# Redesigning a minibinder against YtcD, substitution by substitution

The residue that stands out on this target is a proline, one of a neighboring pair in a loop, exposed beside a strand and surrounded by arginines and lysines. A binder here has to offer something greasy to the proline and something acidic to its basic neighbors.

The target is the HTH-type transcriptional regulator YtcD from Pseudonocardiaceae; the sequence shown may be a single domain of it. Regulators of this class use a helix-turn-helix to bind DNA. The binder is a 77-residue minibinder.

Target sequence: MTFLADCPTRTGLDLVSGTWTLVVMHALRDTAKRPRALREEIGGISAKSLNETLRRRERNRLVRHVKIAEAPPRVDYHLTELGRGLLLALDPLAAWVAEHESELPT

Starting binder sequence: MTLLEAVKKLLKKNPGGIISIWLSDDMNIIFMLVDGELKLYDADGDPVSADDEEVAEKIDEFNERFKPEDLEKYSLN

A model of the two together, with the target as the first chain:
Amino acid sequence: MTFLADCPTRTGLDLVSGTWTLVVMHALRDTAKRPRALREEIGGISAKSLNETLRRRERNRLVRHVKIAEAPPRVDYHLTELGRGLLLALDPLAAWVAEHESELPT
Amino acid sequence: MTLLEAVKKLLKKNPGGIISIWLSDDMNIIFMLVDGELKLYDADGDPVSADDEEVAEKIDEFNERFKPEDLEKYSLN
């Protein structure tokens, strides 16, 4: 493991460092959702912030959309295989934090 | 050719289709033909007016970088 600024661990953390990134990806882990469903589930996120997060994660290939040609039309978002893999890769970190919560500064 | 003209042309070639475009970092617009008229929607399916001040501004900004002679260059789906 390296501690240089360009090590893989730092690159991974930069990918998920946005305020809403992990919350949005977590909300998409089980099923595709349209933006309204995401806003209702997450709470406290504005439409603007959600859209920005979705677009950035789509550029990163962590999320993709599916166009639904209904009347009216809509777009559903879901995690890609890459996005699912990134979420799973973070599970050990979350477990470590939970295990050591009382030892960590607030 | 403007963005709206190009979108309408492509939708005429693909009846029943829709086109989704990010006009800005936070504005995703869905385009659809309904009875021959171009209709705009947000990603949730709520109607959007092309004459809305913010929407019109983003369309104009997109048109500045969209070259009418390069129609086939843009993926509009």
């Amino acid at each position: 493991m390296t501690f240089l600024a360009d090590c893989p661990t730092r690159t991974g953390l930069d990918l998920v460092s946005g305020t809403w990134t992990l919350v949005v990806m977590h909300a998409l882990r089980d099923t595709a959702k349209r933006p309204r469903a995401l806003r209702e589930e997450i709470g406290g996120i504005s439409a603007k912030s959600l859209n920005e997060t979705l677009r950035r994660r789509e550029r990163n290939r962590l999320v993709r959309h599916v166009k639904i040609a209904e009347a009216p039309p809509r777009v559903d978002y879901h995690l890609t295989e890459l996005g699912r893999g990134l979420l799973l890769a973070l599970d050990p970190l979350a477990a470590w934090v939970a295990e050591h919560e009382s030892e960590l500064p607030t | 050719m403007t963005l709206l003209e190009a979108v309408k042309k492509l939708l005429k070639k693909n009846p029943g289709g829709i086109i989704s475009i990010w006009l800005s970092d936070d504005m995703n617009i869905i385009f659809m033909l309904v009875d021959g008229e171009l209709k705009l929607y947000d990603a949730d399916g709520d109607p959007v007016s092309a004459d809305d001040e913010e929407v019109a501004e983003k369309i104009d900004e997109f048109n500045e970088r969209f070259k009418p002679e390069d129609l086939e260059k843009y993926s509009l789906n």

The proline is the target's Pro73, next to Pro72. The strands beside it contribute His65, Lys67, Arg74, Val75 and Tyr77, and the helices contribute Pro35, Arg36, Arg39, Lys48, Asn51, Glu52, Arg55, Glu58 and Arg59.

In the starting design, the binder's Ile18, Ile30, Met32 and Tyr41 covered the proline region. Its Trp22 lay on the target's Asn51 and Arg55, while the acids Asp25, Asp44 and Asp46 paired with target arginines. Both the complexes and the verdicts below were computed from predicted structures at the binding interface; nothing was measured in a lab.

Each variant was built on the working design, meaning the best one so far, and replaced it only if it was predicted to bind better.

## Ile18Val

Shown here is the starting binder carrying Ile18Val, which was predicted to roughly match it in binding the target. The working design stayed as it was.

Position 18 is in a binder loop, where isoleucine packed against the target's Lys67, Ala69 and Pro73. Valine kept the first two contacts but not the one to Pro73. Elsewhere, the binder's Ser20 picked up a hydrogen bond to the target's His65. Valine is slightly smaller but just as greasy, which probably explains why so little changed.

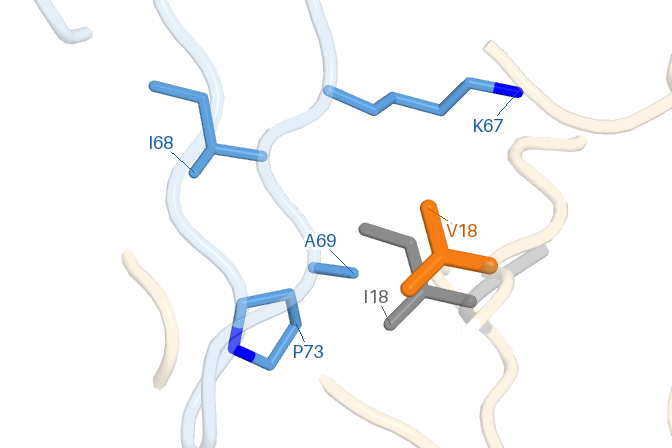
Close-up of Ile18Val, with the old side chain in gray, the new one in orange and the target's Lys67, Ile68, Ala69 and Pro73 in blue. Dashes in these pictures mark polar contacts in a single prediction; a bond that most other predictions lack is treated as absent in the text.

## Ile30Leu

Ile30Leu: predicted binding improved over the working design, and the substitution was carried forward.

Residue 30 is on the binder's second strand, facing the target's Pro73, Arg74 and Val75. Leucine packed against the same three residues as isoleucine had. The differences appeared nearby: the backbone of the binder's Ile18 now hydrogen-bonded to the target's Lys67, and the binder's Ala43 packed against Val75. The two side chains are equally greasy and equal in size, so the gain may come from leucine's different branching, though the contacts at position 30 itself don't show it.

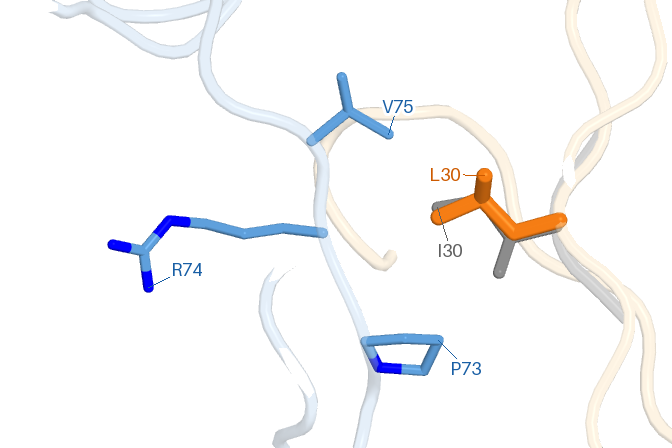
Close-up of Ile30Leu, with the target's Pro73, Arg74 and Val75.

## Leu30Arg/Asp44Pro

With the working design as the baseline, Leu30Arg/Asp44Pro was predicted to lower affinity for the target by a large margin, and it was dropped.

Before the change, the binder's Leu30 covered Pro73, Arg74 and Val75. Its Asp44, in a loop, formed a salt bridge with the target's Arg39, hydrogen-bonded to the backbone of Arg36 and packed against Pro35 and Arg36. The variant had no reliable predicted placement, so its new contacts can't be read. A likely reason is charge: one substitution put a positive side chain beside the target's Arg74, and the other removed a negative one from among arginines. The pair can't show which did more harm.

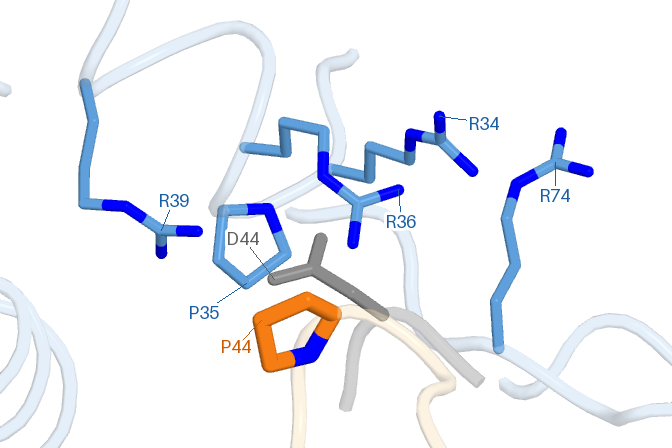
Close-up of Asp44Pro, the variant laid onto the earlier design's pose, with the target's Arg34, Pro35, Arg36, Arg39 and Arg74.

## Ala43Gly

Shown here is the binder carrying Ala43Gly, which was predicted to outperform the working design in binding the target. It became the new working design.

Position 43 is in the loop just before Asp44. Alanine's small side chain had packed against the target's Pro35 and Val75, and glycine gave up that packing. The backbone-to-backbone hydrogen bond with Val75 survived, as it doesn't need a side chain. Elsewhere, the binder's Ser20 gained a hydrogen bond to His65 and its Trp22 gained one to Glu58, while Ser24 lost its backbone hydrogen bond to Arg55. The new polar contacts may have outweighed the lost packing.

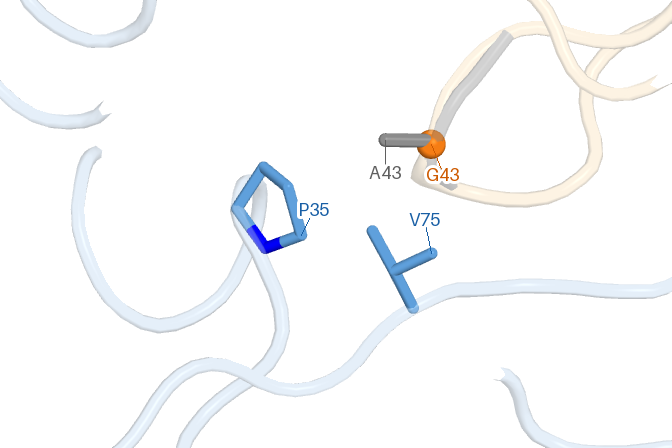
Close-up of Ala43Gly, with the target's Pro35 and Val75.

## Glu57Arg

Glu57Arg: predicted binding held about steady versus the working design, which was kept.

Residue 57 is on the binder's second helix and had no lasting contact with the target, either as glutamate or as arginine. Even a full reversal of charge seems to matter little this far from the interface.

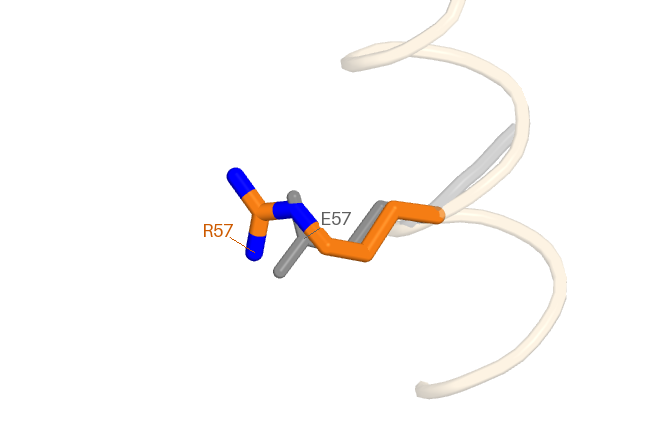
Close-up of Glu57Arg, where no target residue is close enough to be drawn.

## Asp26Asn/Asp44Leu

With the working design as the baseline, Asp26Asn/Asp44Leu was predicted to lower affinity for the target greatly, and it was not kept.

The binder's Asp26 had formed a salt bridge with the target's Lys48, packed against Lys48 and Glu52, and hydrogen-bonded through its backbone to Asn51. Its Asp44 had bridged to Arg34 and Arg39, packed against Pro35 and Arg36, and hydrogen-bonded to the backbone of Arg36. No trustworthy pose came out for the variant. Both substitutions removed a negative charge that faced basic target residues, which probably accounts for much of the drop, but the blame can't be divided between them.

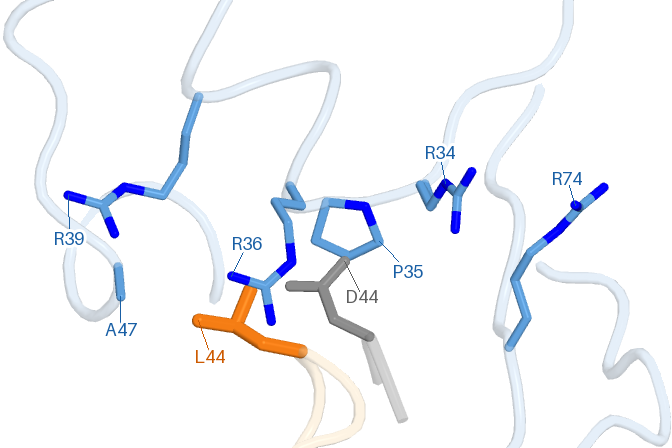
Close-up of Asp44Leu, with the target's Arg34, Pro35, Arg36, Arg39, Ala47 and Arg74.

## Leu30Phe/Asp42Ser

Shown here is the binder carrying Leu30Phe/Asp42Ser, which was predicted to underperform the working design in binding the target. The working design was unchanged.

Phenylalanine at position 30 packed against the target's Lys67 and Val75, giving up leucine's contacts with Pro73 and Arg74. Asp42, in a binder loop, had only grazed Pro73, and serine had no lasting contact at all. Around them, the binder lost Ser20's hydrogen bond to His65, Gly43's backbone bond with Val75 and Asp44's packing against Pro35. It gained a backbone hydrogen bond from Ser24 to Arg55 and packing of Met32 against Glu70. The bulkier ring may have disturbed its surroundings, though this pair alone can't separate the two substitutions.

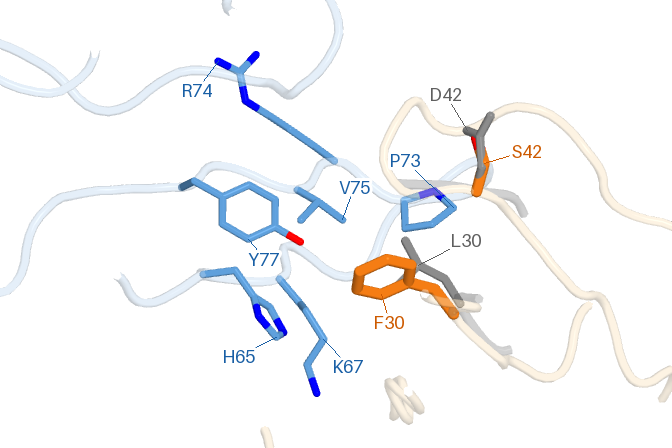
Close-up of Leu30Phe/Asp42Ser, with the target's His65, Lys67, Pro73, Arg74, Val75 and Tyr77.

## Asp25Glu

Asp25Glu: predicted binding stayed about level with the working design, and the substitution was not carried forward.

The binder's Asp25, in a loop, had a salt bridge with the target's Arg59. Glutamate kept that bridge, added one to Arg55 and packed against Arg55 as well, while the backbone of the binder's Ser24 hydrogen-bonded to the same arginine. The charge was the same and the side chain longer. Why the extra contacts brought no clear gain isn't evident from the structure.

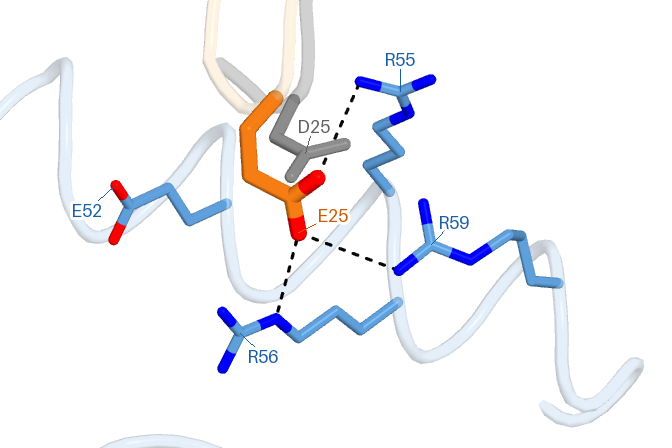
Close-up of Asp25Glu, with the target's Glu52, Arg55, Arg56 and Arg59.

## Leu76Met

With the working design as the baseline, Leu76Met was predicted to keep affinity for the target about where it was. The working design stayed in place.

Residue 76 is in a loop near the binder's C-terminus. With leucine there, its backbone had hydrogen-bonded to the target's Lys67; with methionine, no lasting contact remained. The side chain had not been touching the target in the first place, so swapping one greasy residue for another probably cost little.

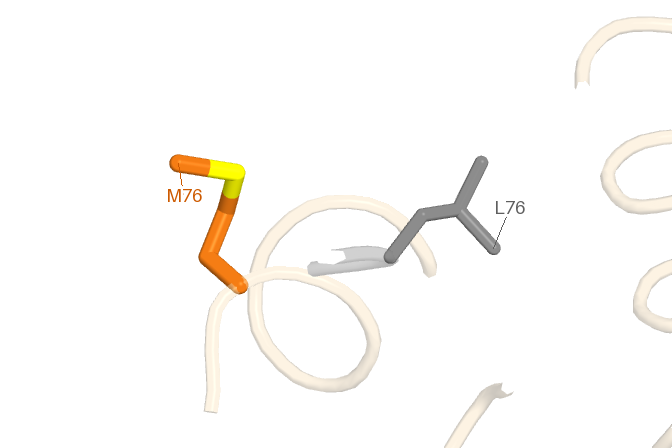
Close-up of Leu76Met, the old binder laid onto the new pose, where no target residue is close enough to be drawn.

## Ile18Asp/Asn77Ile

Shown here is the binder carrying Ile18Asp/Asn77Ile, which was predicted to fall far behind the working design in binding the target. It was discarded.

The binder's Ile18 had packed against Lys67, Ala69 and Pro73, with its backbone hydrogen-bonded to Lys67. Asn77, the last residue, had made only light contact with Lys67. The variant's placement could not be predicted with confidence. Aspartate is charged and poorly suited to covering alanine and proline, a plausible cause, but the second substitution leaves some doubt.

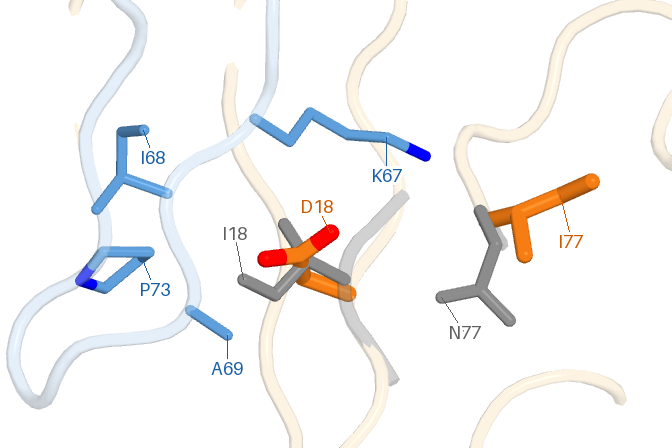
Close-up of Ile18Asp/Asn77Ile, the variant laid onto the earlier design's pose, with the target's Lys67, Ile68, Ala69 and Pro73.

## Tyr41Val

Tyr41Val: predicted binding deteriorated sharply versus the working design, which was retained.

Tyr41, on the binder's third strand, had packed against both target prolines, Pro72 and Pro73. With valine, the model no longer settled on a dependable pose. Valine is greasy but much smaller and has no aromatic ring, so it probably could not cover the proline pair as tyrosine did. This was a single substitution, so the whole predicted loss traces to position 41.

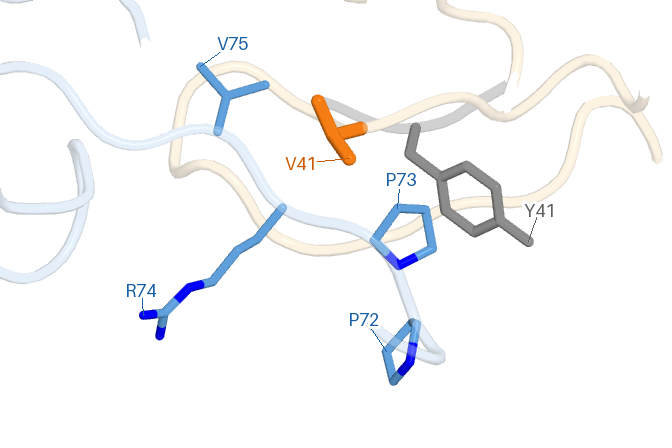
Close-up of Tyr41Val, with the target's Pro72, Pro73, Arg74 and Val75.

## Ile18Glu

With the working design as the baseline, Ile18Glu was predicted to lower affinity for the target severely, and it was rejected.

The isoleucine contacts at stake were those with Lys67, Ala69 and Pro73, plus the backbone hydrogen bond to Lys67. Once again no pose could be relied on. An acid might have been expected to pair with Lys67, but any such benefit evidently did not make up for placing a charge where a greasy side chain had been. Here the acid acted alone, which strengthens the same suspicion about Ile18Asp.

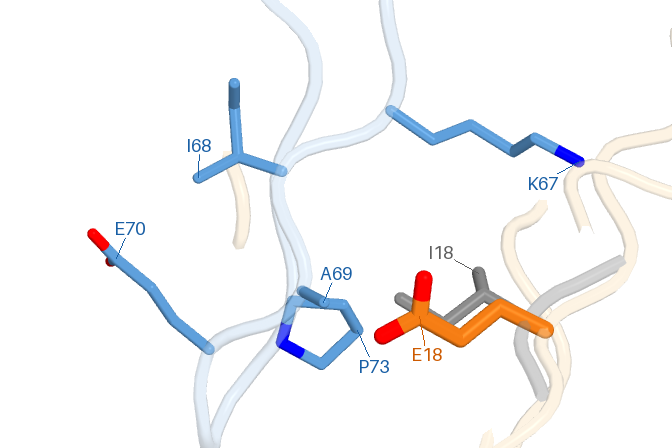
Close-up of Ile18Glu, the variant laid onto the earlier design's pose, with the target's Lys67, Ile68, Ala69, Glu70 and Pro73.

## Ile18Val/Gly43Pro

Shown here is the binder carrying Ile18Val/Gly43Pro, which was predicted to underperform the working design in binding the target. Neither substitution was kept.

Valine at 18 held on to the backbone hydrogen bond to Lys67 and the packing against Ala69 and Pro73, but no longer packed against Lys67. Proline at 43 kept the backbone bond with Val75 and added packing against Pro35 and Val75. The binder's hydrogen bonds from Ser20 to His65 and from Trp22 to Glu58 both disappeared, which may explain the loss. Ile18Val had been about neutral on the starting design, so proline is the likelier culprit, but it was never tried alone.

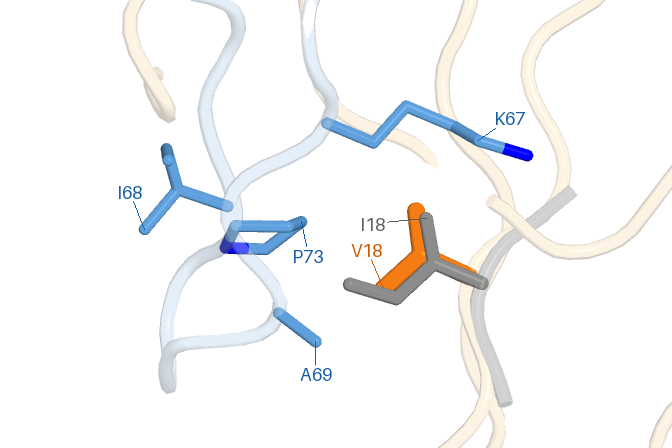
Close-up of Ile18Val, with the target's Lys67, Ile68, Ala69 and Pro73.

## Leu30Phe

Leu30Phe: predicted binding deteriorated versus the working design, so leucine stayed.

As in the earlier pair with Asp42Ser, phenylalanine packed against the target's Lys67 and Val75 and left Pro73 and Arg74. Ser20's hydrogen bond to His65 and Gly43's backbone bond with Val75 were lost again, along with Asp26's packing against Glu52. Ser24's backbone bond to Arg55 and Met32's contact with Glu70 did not compensate. The larger aromatic ring seems a poor fit here, and it was enough to weaken predicted binding without any change at position 42.

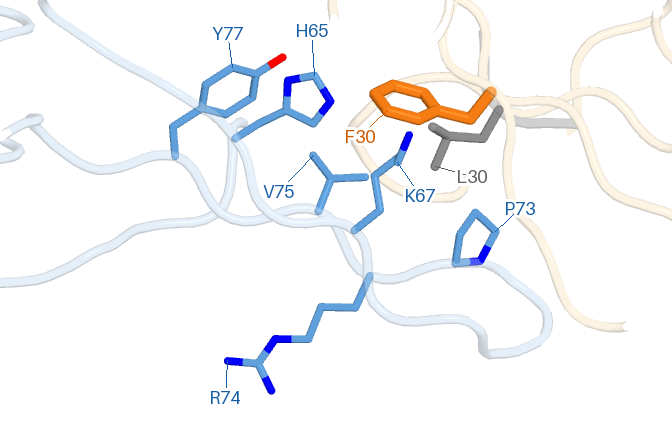
Close-up of Leu30Phe, with the target's His65, Lys67, Pro73, Arg74, Val75 and Tyr77.

## Glu57Lys

With the working design as the baseline, Glu57Lys was predicted to keep affinity for the target essentially unchanged, and it was not adopted.

Lysine, like glutamate before it, had no lasting contact with the target. As with arginine at this helix position, distance from the interface is the likely reason.

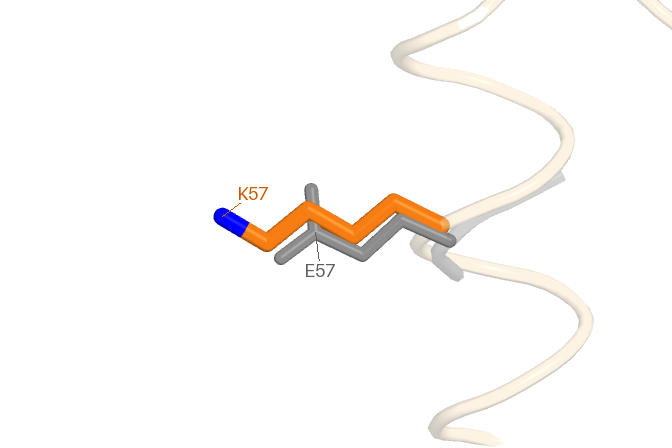
Close-up of Glu57Lys, where no target residue is close enough to be drawn.

## Leu30Ile

Shown here is the binder carrying Leu30Ile, which was predicted to underperform the working design in binding the target. Leucine was retained.

This put back the starting design's residue, now with Gly43 in place. Isoleucine packed against Pro73, Arg74 and Val75, just as leucine did, so the listed contacts don't explain the drop. It does agree with the earlier gain from Ile30Leu: leucine was favored in both backgrounds.

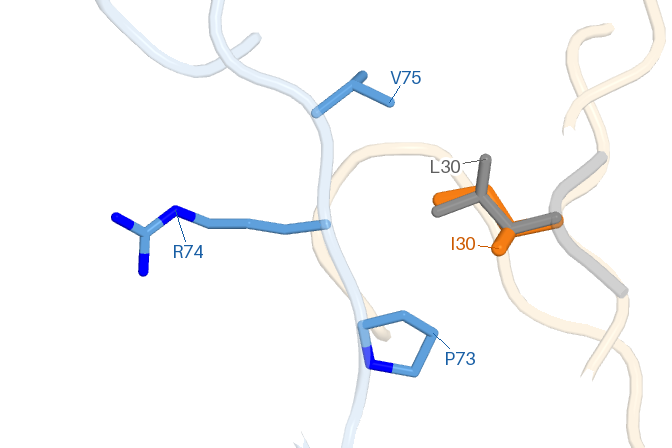
Close-up of Leu30Ile, with the target's Pro73, Arg74 and Val75.

## Asn28Leu/Asn77Asp

Asn28Leu/Asn77Asp: predicted binding improved greatly over the working design, and both substitutions were carried forward.

Residue 28 is on the binder's second strand. Its asparagine had been in only slight contact with the target's Val75 and Tyr77, whereas leucine packed firmly against His65 and Val75. At the C-terminus, residue 77 grazed Lys67 both before and after. The visible change is therefore at position 28, where a greasy side chain probably suits Val75 better than a polar one. Asn77Asp was not tested separately, so its share is unknown.

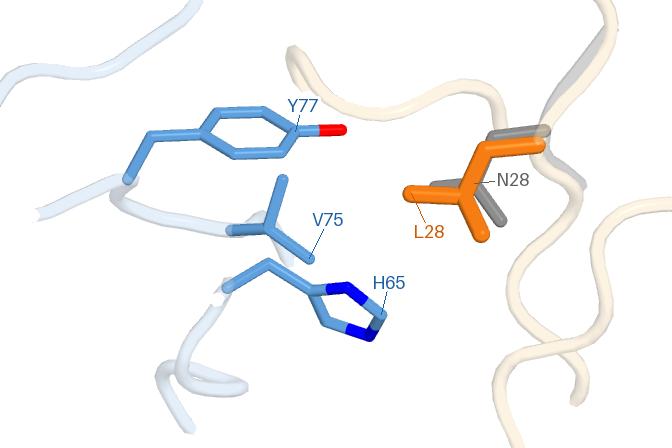
Close-up of Asn28Leu, with the target's His65, Val75 and Tyr77.

## The final design

That last variant was the best of the series, predicted to bind far better than the starting design. It carries Asn28Leu, Ile30Leu, Ala43Gly and Asn77Asp.

Final binder sequence: MTLLEAVKKLLKKNPGGIISIWLSDDMLILFMLVDGELKLYDGDGDPVSADDEEVAEKIDEFNERFKPEDLEKYSLD

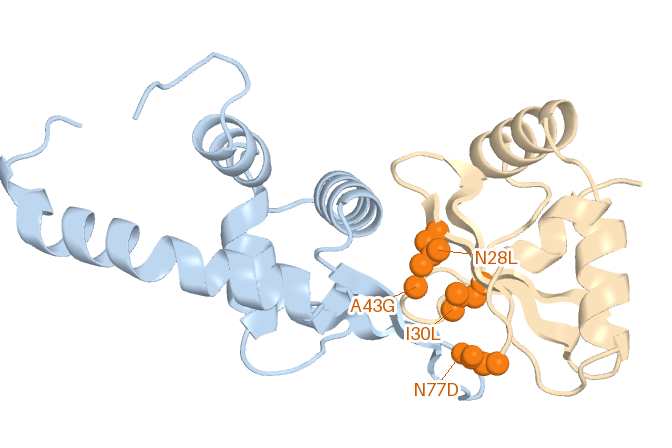
The whole final complex, with the target in pale blue, the binder in pale orange and the side chains that differ from the start as orange spheres.

## What this target wants from a binder

The predictions favor a greasy center with acids around it. The center covers the target's Pro72, Pro73, Val75 and the neighboring Ala69. Position 41 needs a large aromatic: tyrosine covered both prolines, and valine failed badly. Position 30 wants leucine specifically, since isoleucine and phenylalanine were both predicted to be worse, and arginine failed in a pair. Position 18 should stay greasy. Valine was about neutral on the starting design, while glutamate alone was very damaging. Position 28 appears to reward leucine over asparagine, with the caveat that Asn77Asp came along.

Around that center, the target's arginines and lysines call for negative charge. Asp44 sits among Arg34, Arg36 and Arg39, and Asp26 faces Lys48. Both are best left alone, although their losses were only tested in pairs. At position 25, aspartate and glutamate served about equally well opposite Arg59. At position 43, glycine was predicted to beat alanine, and proline looks risky.

The things to avoid are charge in the greasy center, loss of the acids facing the basic residues, and extra bulk at position 30. Position 57 lies outside the interface and tolerated reversed charge, so it offers freedom but little predicted gain. Trp22, Met32 and Asp46 also touch the target but were never varied, so their importance remains an open question.